A glutamate sits on a loop near the amino terminus of the target, a phage tail assembly protein from Gammaproteobacteria. The antibody Fv studied here spans that loop and a neighbouring, largely hydrophobic helical surface. Every structure and outcome below comes from computer prediction, not from an experiment.

Target sequence: MAKDKGAVKVIEPVTLDTPIKRGDTEITQVYVKKPNSGSLRGTSLTDLMGMDVVGLMKVLPRITNPSLTEVEIQNMDPADLVQLGSELVGFLLPKSALPGYQED

Starting Fv: VH: EVQLVESGGGLVKPGGSLRLSCAASGFTFMYVPMNWVRQAPGKGLEWVGRIRMMFNGAPTDYAAPVKGRFTISRDDSKNTLYLQMNSLKSEDTAVYYCTTKSHGGYSGSGLEYWGQGTLVTVSS VL: QSVLTQPPSVSGAPGQRVTISCTGSSSNIGAGRPVYWYQQLPGTAPKLIIYGNTNRPSGVPDRFSASKSGPSASLAITGLQAEDEADYYCQSADRSLNRGLVFGTGTKVTVL

Predicted structure:
Amino acid sequence: MAKDKGAVKVIEPVTLDTPIKRGDTEITQVYVKKPNSGSLRGTSLTDLMGMDVVGLMKVLPRITNPSLTEVEIQNMDPADLVQLGSELVGFLLPKSALPGYQED
Amino acid sequence: EVQLVESGGGLVKPGGSLRLSCAASGFTFMYVPMNWVRQAPGKGLEWVGRIRMMFNGAPTDYAAPVKGRFTISRDDSKNTLYLQMNSLKSEDTAVYYCTTKSHGGYSGSGLEYWGQGTLVTVSS
Amino acid sequence: QSVLTQPPSVSGAPGQRVTISCTGSSSNIGAGRPVYWYQQLPGTAPKLIIYGNTNRPSGVPDRFSASKSGPSASLAITGLQAEDEADYYCQSADRSLNRGLVFGTGTKVTVL
């Protein structure tokens, strides 16, 4: 049991098409962490699955590392926003598996 | 279980056309980019092209040897990826794989899911 | 077109260690793009064995390991076994290909 713990996937960062400037530095890579129910507070799961921008702007700051601000998300390259959103949705919906979530 | 099943390969003469299909199941097809990768007999792997999600407008990118001759499309309602190949050359003879990354927070560009491939032979 | 350079072949006796180099450029691995490794057994589709430079997917033995330094990467196989005889490919993404994928030239591993 413990000997097989190397089977857990390691989260890789999303490489941004358009780096985000922070002073003299740039954010080029962003990790999207697995959300818990608290991370999703104030959003609709149906809206998130449709890439609703308002929902993404609420959730992404809570689950990104480095943590992105709402202003950064508002101004980011839309292609990057969709890429981050697809990583979030992937945690929410292994669609072929079950109708509900699998949070464990 | 994730499955990718290519079809439509066969024998075609130079200058001809062929359309490949890739039927996908067991994952959320609409949330991932899809790739075509080919392998000429006895040779290495070669990236052919990629189509991104419809959320991005499904933009495509192609390797130089096929640009202008090959067109990638997707139909998310049917979970199917397509490769339209025109003006085929003998150099296009290869096994063609559809392939993609796993979805979810495990984001990298690693191609975790592969079909078994379909053979395209371009010969007089 | 961009390609990652690998030795055509490497060989080792059972139980030994072999390494496979993968040399890229400033437009791919040298730009910090992650490296992935694939094993292709004869007559089969490639199988991902290393992702994100160093990580093993579930089911890949820990005798496979990988590293990255500058524009280059390396795959090591320790405790070489007959079943490891296969072709191995590195892969990254390349800036000059509009962030398209680039594969290594491939390495045949022979178990003596």

Binder residues carry H: for the heavy chain or L: for the light chain, and unprefixed residues belong to the target. Numbering is sequential along each chain. Each round is compared with the parent, the best design so far.

Q: What does L:Tyr51Asp do? This framework tyrosine lies against Lys9, Val10 and Glu12 and hydrogen-bonds to the Val10 backbone.

A: It is expected to reduce affinity sharply, and no reliable pose emerges. Aspartate probably cannot cover the loop as the ring does, and it brings negative charge near Glu12.

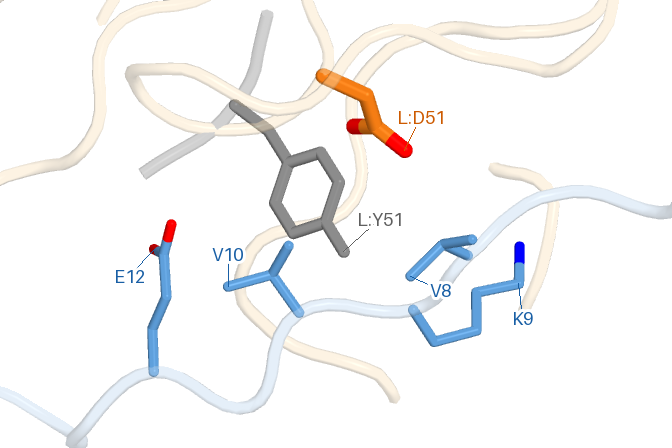
L:Tyr51Asp near Lys9, Val10 and Glu12, with the old side chain gray, the new one orange and target residues blue. The close-ups each come from a single predicted structure, whose polar contacts are dashed; the text follows the consensus of the predictions, so the two can differ.

Q: Can uncharged L:Tyr51Asn take over the same contacts with Lys9, Val10 and Glu12?

A: A large reduction in affinity is expected here too, again without a dependable pose. Since asparagine is neutral, losing the ring's size and reach seems to be trouble enough.

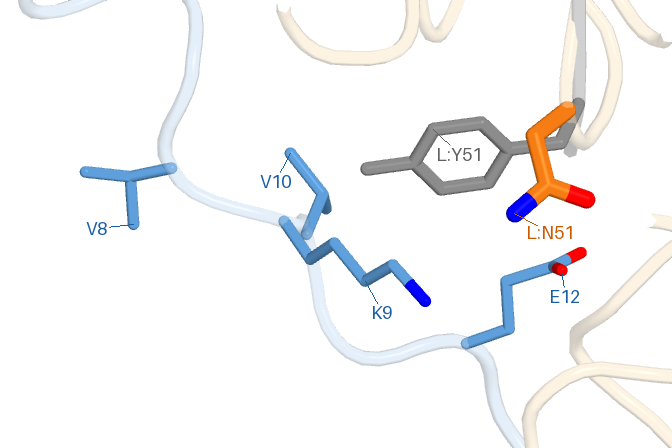
L:Tyr51Asn laid onto the parent's pose, beside Lys9, Val10 and Glu12.

Q: What about L:Arg33His with L:Arg99Thr? The first arginine grazes Thr15, while the second rests against Asp17 and forms a salt bridge with it.

A: The pair is expected to enhance affinity and becomes the parent. L:His33 still grazes Thr15, and L:Thr99 only brushes Asp17. That salt bridge is evidently dispensable, but the contacts do not explain the gain, and neither substitution can be credited alone.

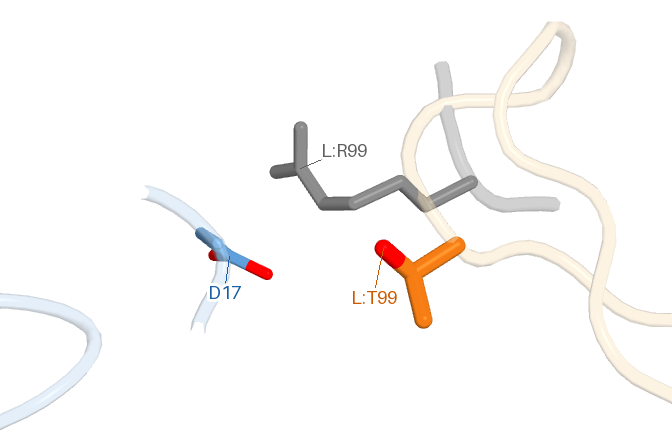
L:Arg99Thr beside Asp17.

Q: How does H:Tyr31Ile fare? The CDR-H1 tyrosine nestles against Met49, Met51 and Val89 and hydrogen-bonds to the Met49 backbone.

A: Expect reduced affinity. Isoleucine keeps only Val89, and although H:Thr28 gains Leu93, H:Gly108 loses its bond to Glu12. A short, branched side chain probably cannot span the patch, and this one has no hydroxyl for the backbone.

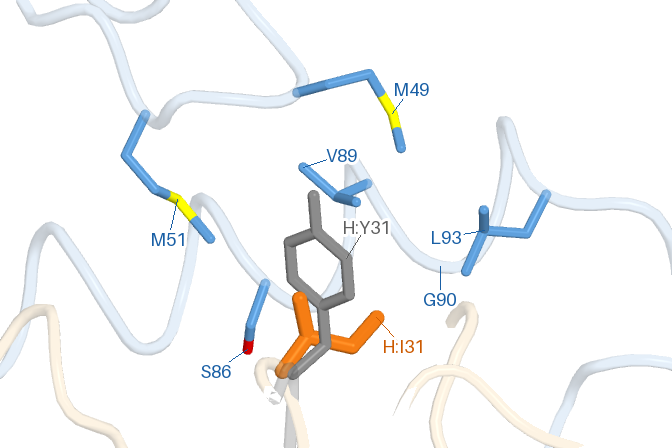
H:Tyr31Ile among Met49, Met51 and Val89.

Q: What follows from H:Arg52Tyr, at a CDR-H2 arginine that pairs with Asp17?

A: Affinity is expected to fall. Tyrosine finds no stable contact, and H:Tyr31 loses Met51 and its bond to Met49. The charge pair may help seat the neighbouring heavy-chain loops.

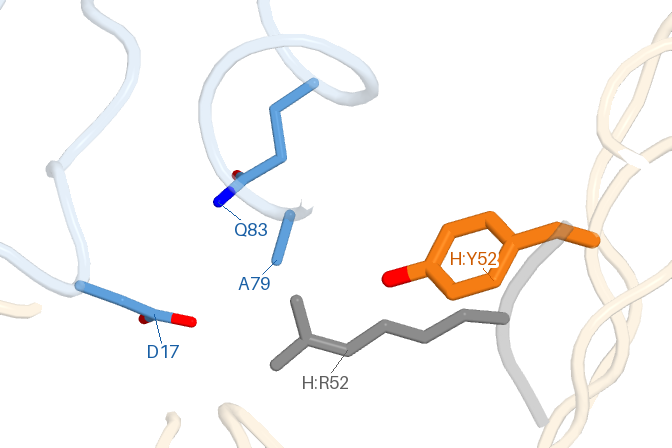
H:Arg52Tyr near Asp17, Ala79 and Gln83.

Q: How do H:Tyr31Phe and H:Tyr106Arg work together? The first tyrosine holds Met49, Met51 and Val89, and the second, in CDR-H3, leans on Lys9 and Phe91.

A: They are expected to reduce affinity greatly, and the pose becomes uncertain. Phenylalanine lacks the hydrogen-bonding hydroxyl, and arginine would put positive charge by Lys9. Either or both could be responsible.

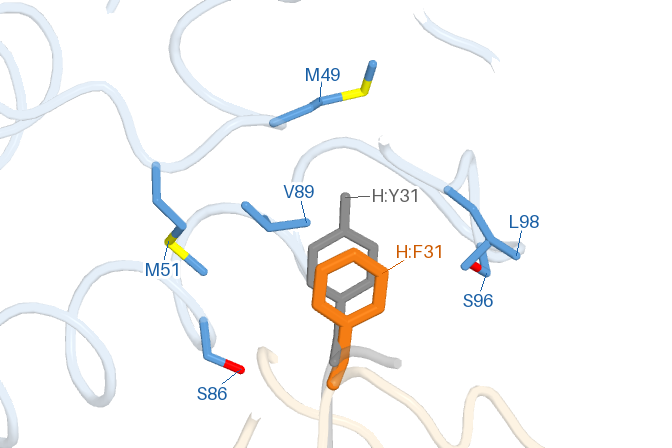
H:Tyr31Phe near Met49, Met51 and Val89.

Q: What happens with H:Ser102Ile and L:Pro57Val? The serine skims Lys9 and Pro99, and the proline has no lasting target contact.

A: Much weaker binding is expected, with no trustworthy pose. Such faint original contacts do not explain the loss, although either substitution might disturb a loop's shape.

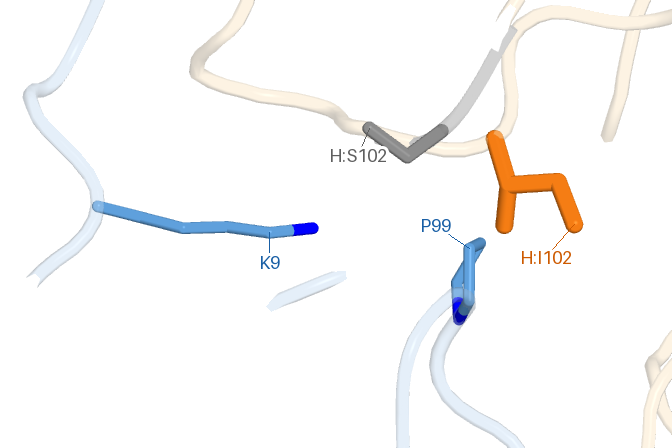
H:Ser102Ile laid onto the parent's pose, near Lys9 and Pro99.

Q: What is the effect of L:Tyr51Ile with L:Gly52Ile? The tyrosine bonds to the Val10 backbone and covers Val10 and Glu12, while the glycine lightly touches Glu12.

A: Affinity is expected to drop steeply, and the complex cannot be placed reliably. Isoleucine cannot supply the tyrosine's hydrogen bond, and bulk at position 52 may crowd Glu12, but the two effects cannot be separated.

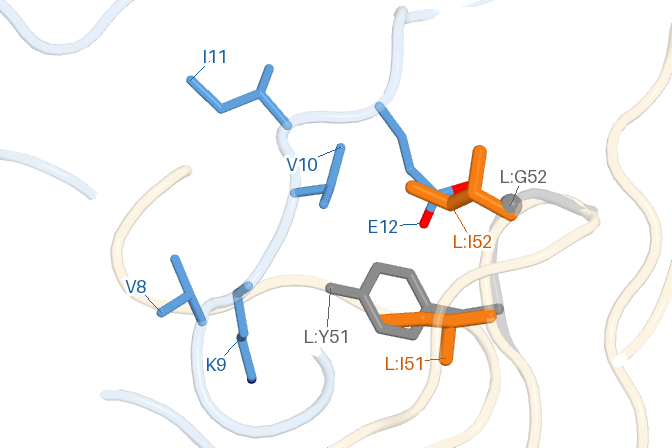
L:Tyr51Ile and L:Gly52Ile laid onto the parent's pose, along Val8 to Glu12.

Q: And L:Tyr36Pro with L:Tyr51Asp? Both tyrosines press on Glu12, with L:Tyr36 hydrogen-bonding to it and L:Tyr51 to the Val10 backbone.

A: The combination is expected to reduce affinity. Proline makes no steady contact, aspartate hardly reaches Glu12, and H:Gly108 loses its bond there, so the grip on the loop probably loosens. The contacts do not explain why this is milder than L:Tyr51Asp alone in the starting design.

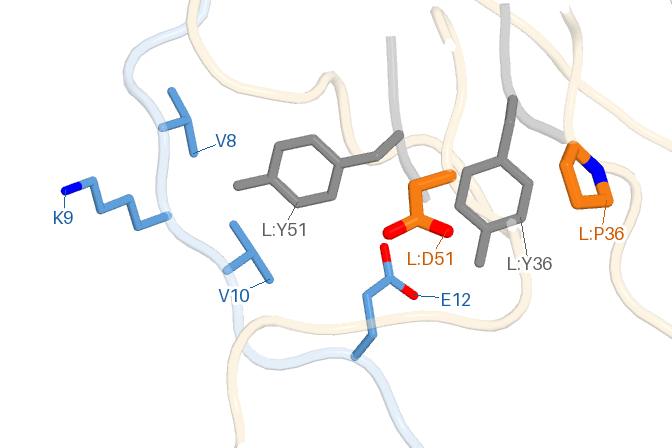
L:Tyr36Pro and L:Tyr51Asp near Val10 and Glu12.

Q: What does H:His103Pro do to CDR-H3, where the histidine rests on Pro99?

A: Enhanced affinity is expected, and this design becomes the parent. The proline has no stable target contact. H:Thr28 gains Leu98 and H:Tyr31 gains Ser86, while H:Met53 gives up Ser86 and H:Tyr113 leaves Pro99 and Gly100. The benefit is probably indirect, perhaps from stiffening the loop in a useful shape.

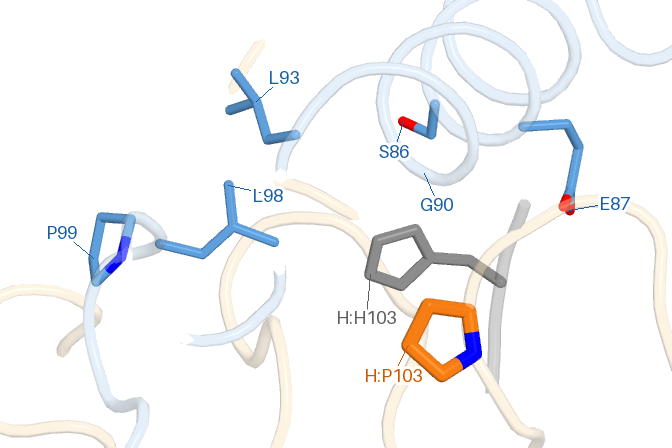
H:His103Pro near Glu87, Leu98 and Pro99.

Q: How does H:Lys101His change things, given the lysine's salt bridge with Glu87?

A: It is expected to reduce affinity. Histidine holds no steady contact, and the pose shifts, trading the recently gained Leu98 and Ser86 contacts for others, including some with Pro99. Shorter and mostly neutral, histidine is likely a poor partner for Glu87.

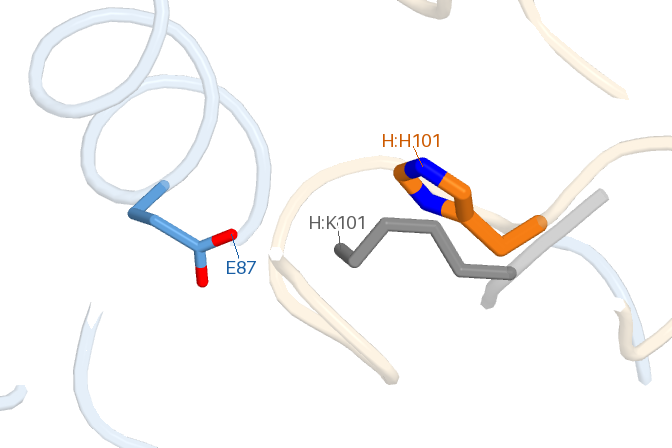
H:Lys101His beside Glu87.

Q: What comes of H:Thr28Phe, where threonine touches Leu98?

A: Affinity is expected to stay about level, so the parent is kept. The ring reaches Leu93, Ala97 and Leu98, but H:Tyr31 loses Ser86. This edge seems to accept bulk without rewarding it.

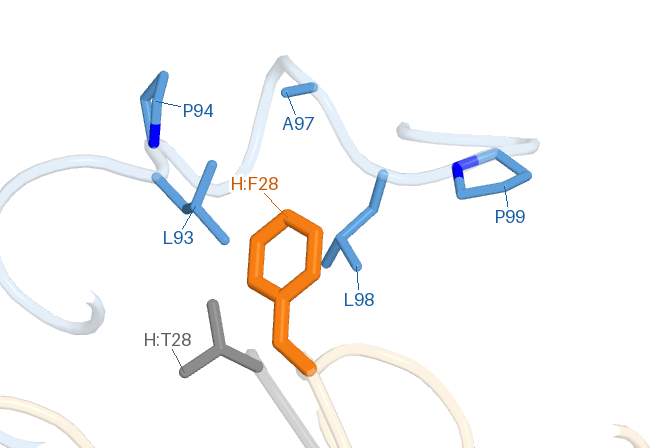
H:Thr28Phe among Leu93, Ala97 and Leu98.

Q: What about L:Thr99Asp, at the CDR-L3 threonine that brushes Asp17?

A: A reduction in affinity is expected. The new carboxylate sits close to that of Asp17, and repulsion is the likely cause.

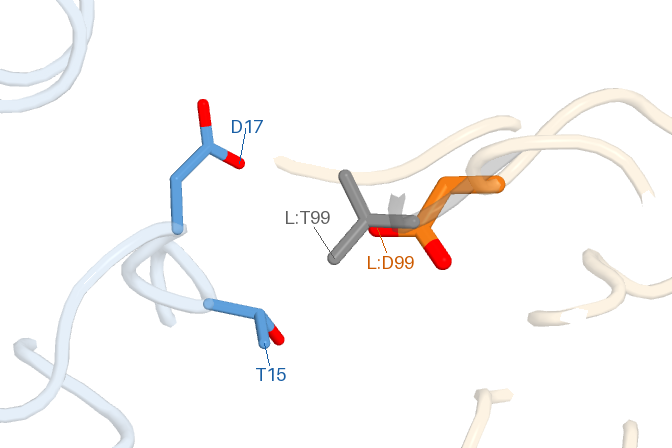
L:Thr99Asp near Thr15 and Asp17.

Q: What does H:Tyr106Pro do? The tyrosine now lies against Lys9, Ile11 and Phe91.

A: This is expected to reduce affinity. Proline retains only Ile11, the pose moves, and H:Gly105 loses its backbone bond to Glu12. The large ring probably bridges the target's loop and helix in a way proline cannot.

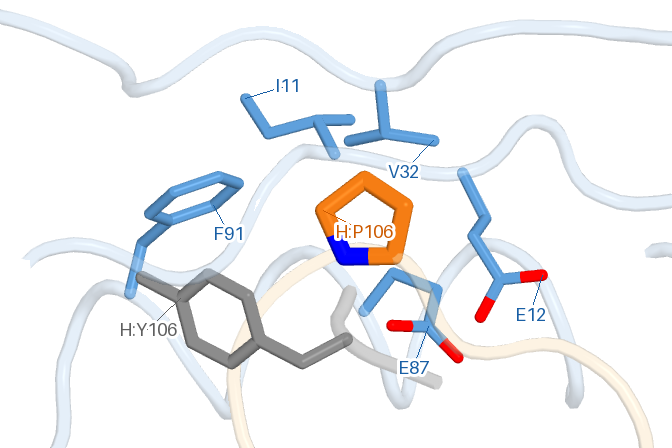
H:Tyr106Pro near Ile11, Glu12 and Phe91, with the parent laid onto the new pose.

Q: How does L:Pro34Trp fare? This CDR-L1 proline makes only glancing contact with Glu12 and Gln29.

A: Affinity is expected to fall substantially. Tryptophan does settle against Glu12 and Pro13, but H:Tyr106 loses Ile11 and H:Tyr31 loses Ser86. Its bulk may push the rest of the interface out of position.

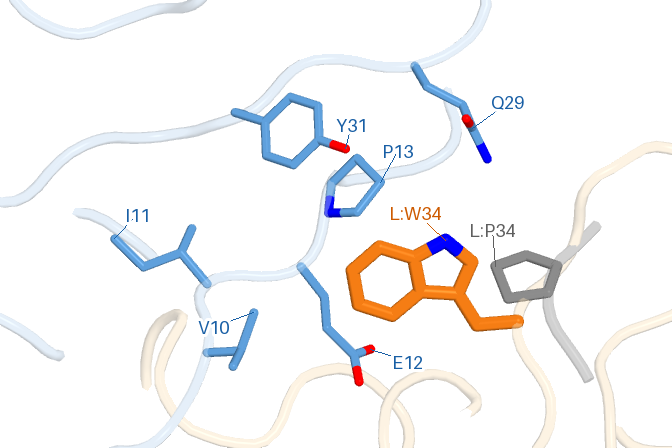
L:Pro34Trp near Glu12, Pro13 and Gln29.

Q: And L:Pro34His, replacing the same light contacts with Glu12 and Gln29?

A: Histidine is expected to enhance affinity, giving a new parent. It hydrogen-bonds to Glu12 and rests on Pro13, while L:His33 and L:Thr99 close onto Thr15. H:Glu112 loses its salt bridge with Lys9, and L:Tyr36 its packing on Glu12. The smaller, polar ring apparently fits where tryptophan crowds.

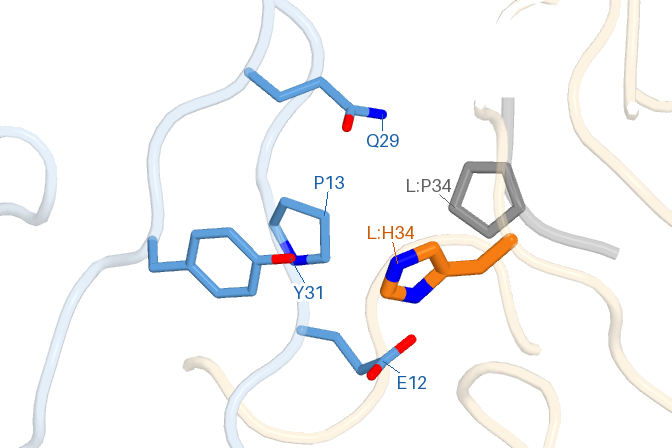
L:Pro34His near Glu12, Pro13 and Gln29.

Q: What does H:Lys101His do in this parent, where lysine still pairs with Glu87?

A: Here the expected reduction in affinity is large. Histidine again finds no steady partner, and a new hydrogen bond from L:Thr99 to Asp17 does not compensate. Both attempts suggest that the salt bridge matters.

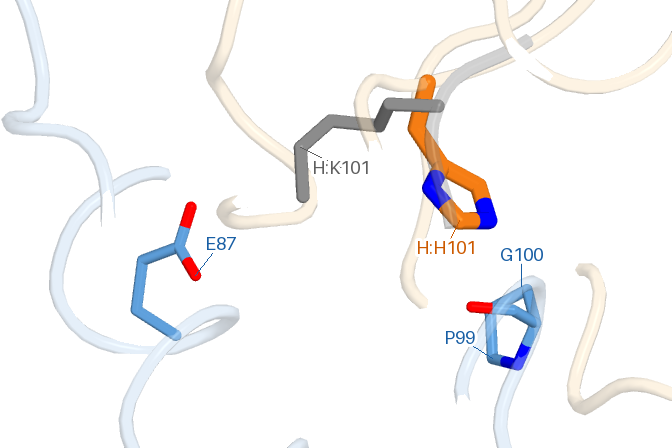
H:Lys101His near Glu87 and Pro99.

Q: What results from H:Gly105Leu? The glycine forms a backbone-to-backbone hydrogen bond with Glu12.

A: It is expected to reduce affinity markedly. Leucine meets Phe91, and some contacts with Lys9 and Glu12 return elsewhere, but the backbone bond disappears. Glycine probably allows a close approach or backbone shape that leucine prevents.

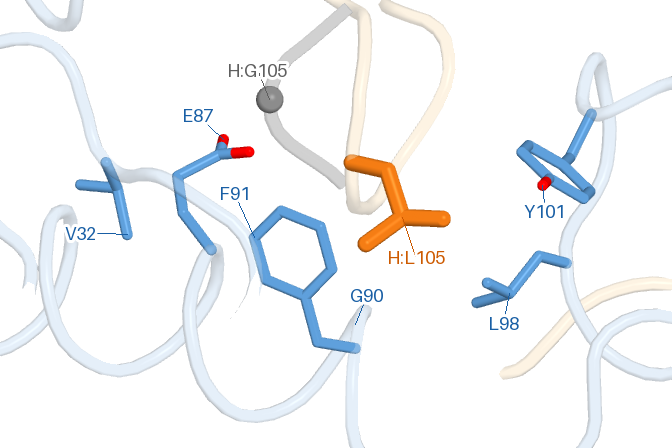
H:Gly105Leu near Val32, Glu87 and Phe91.

The best design overall carries L:Arg33His, L:Arg99Thr, H:His103Pro and L:Pro34His. It is expected to bind far more strongly than the start, and its interface is modelled with confidence.

Final Fv: VH: EVQLVESGGGLVKPGGSLRLSCAASGFTFMYVPMNWVRQAPGKGLEWVGRIRMMFNGAPTDYAAPVKGRFTISRDDSKNTLYLQMNSLKSEDTAVYYCTTKSPGGYSGSGLEYWGQGTLVTVSS VL: QSVLTQPPSVSGAPGQRVTISCTGSSSNIGAGHHVYWYQQLPGTAPKLIIYGNTNRPSGVPDRFSASKSGPSASLAITGLQAEDEADYYCQSADRSLNTGLVFGTGTKVTVL

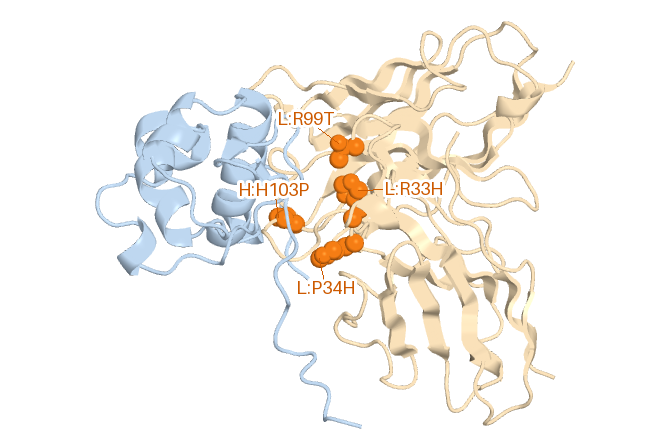
The final complex, with the target pale blue, the binder pale orange and side chains that differ from the start as orange spheres.

For this target, the predictions favor surrounding Glu12 with hydrogen bonds, from the side chains of L:His34 and L:Tyr36 and the backbones of L:Gly52 and H:Gly105. They favor tyrosines that combine broad packing with a hydrogen bond to the target backbone: L:Tyr51 at Val10, and H:Tyr31 at Met49 in the hydrophobic patch. H:Tyr106 supplies a large ring between Ile11 and Phe91. H:Met53 and H:Phe55 cover Val82, though neither is varied here.

Long, positive side chains are preferred at H:Lys101, facing Glu87, and H:Arg52, facing Asp17. Proline suits H:103, and neutral threonine serves at L:99. The predictions argue against an acid beside Asp17, tryptophan at L:34, leucine at H:105 and smaller replacements for the central tyrosines, while extra hydrophobic contact at H:28 brings no clear gain.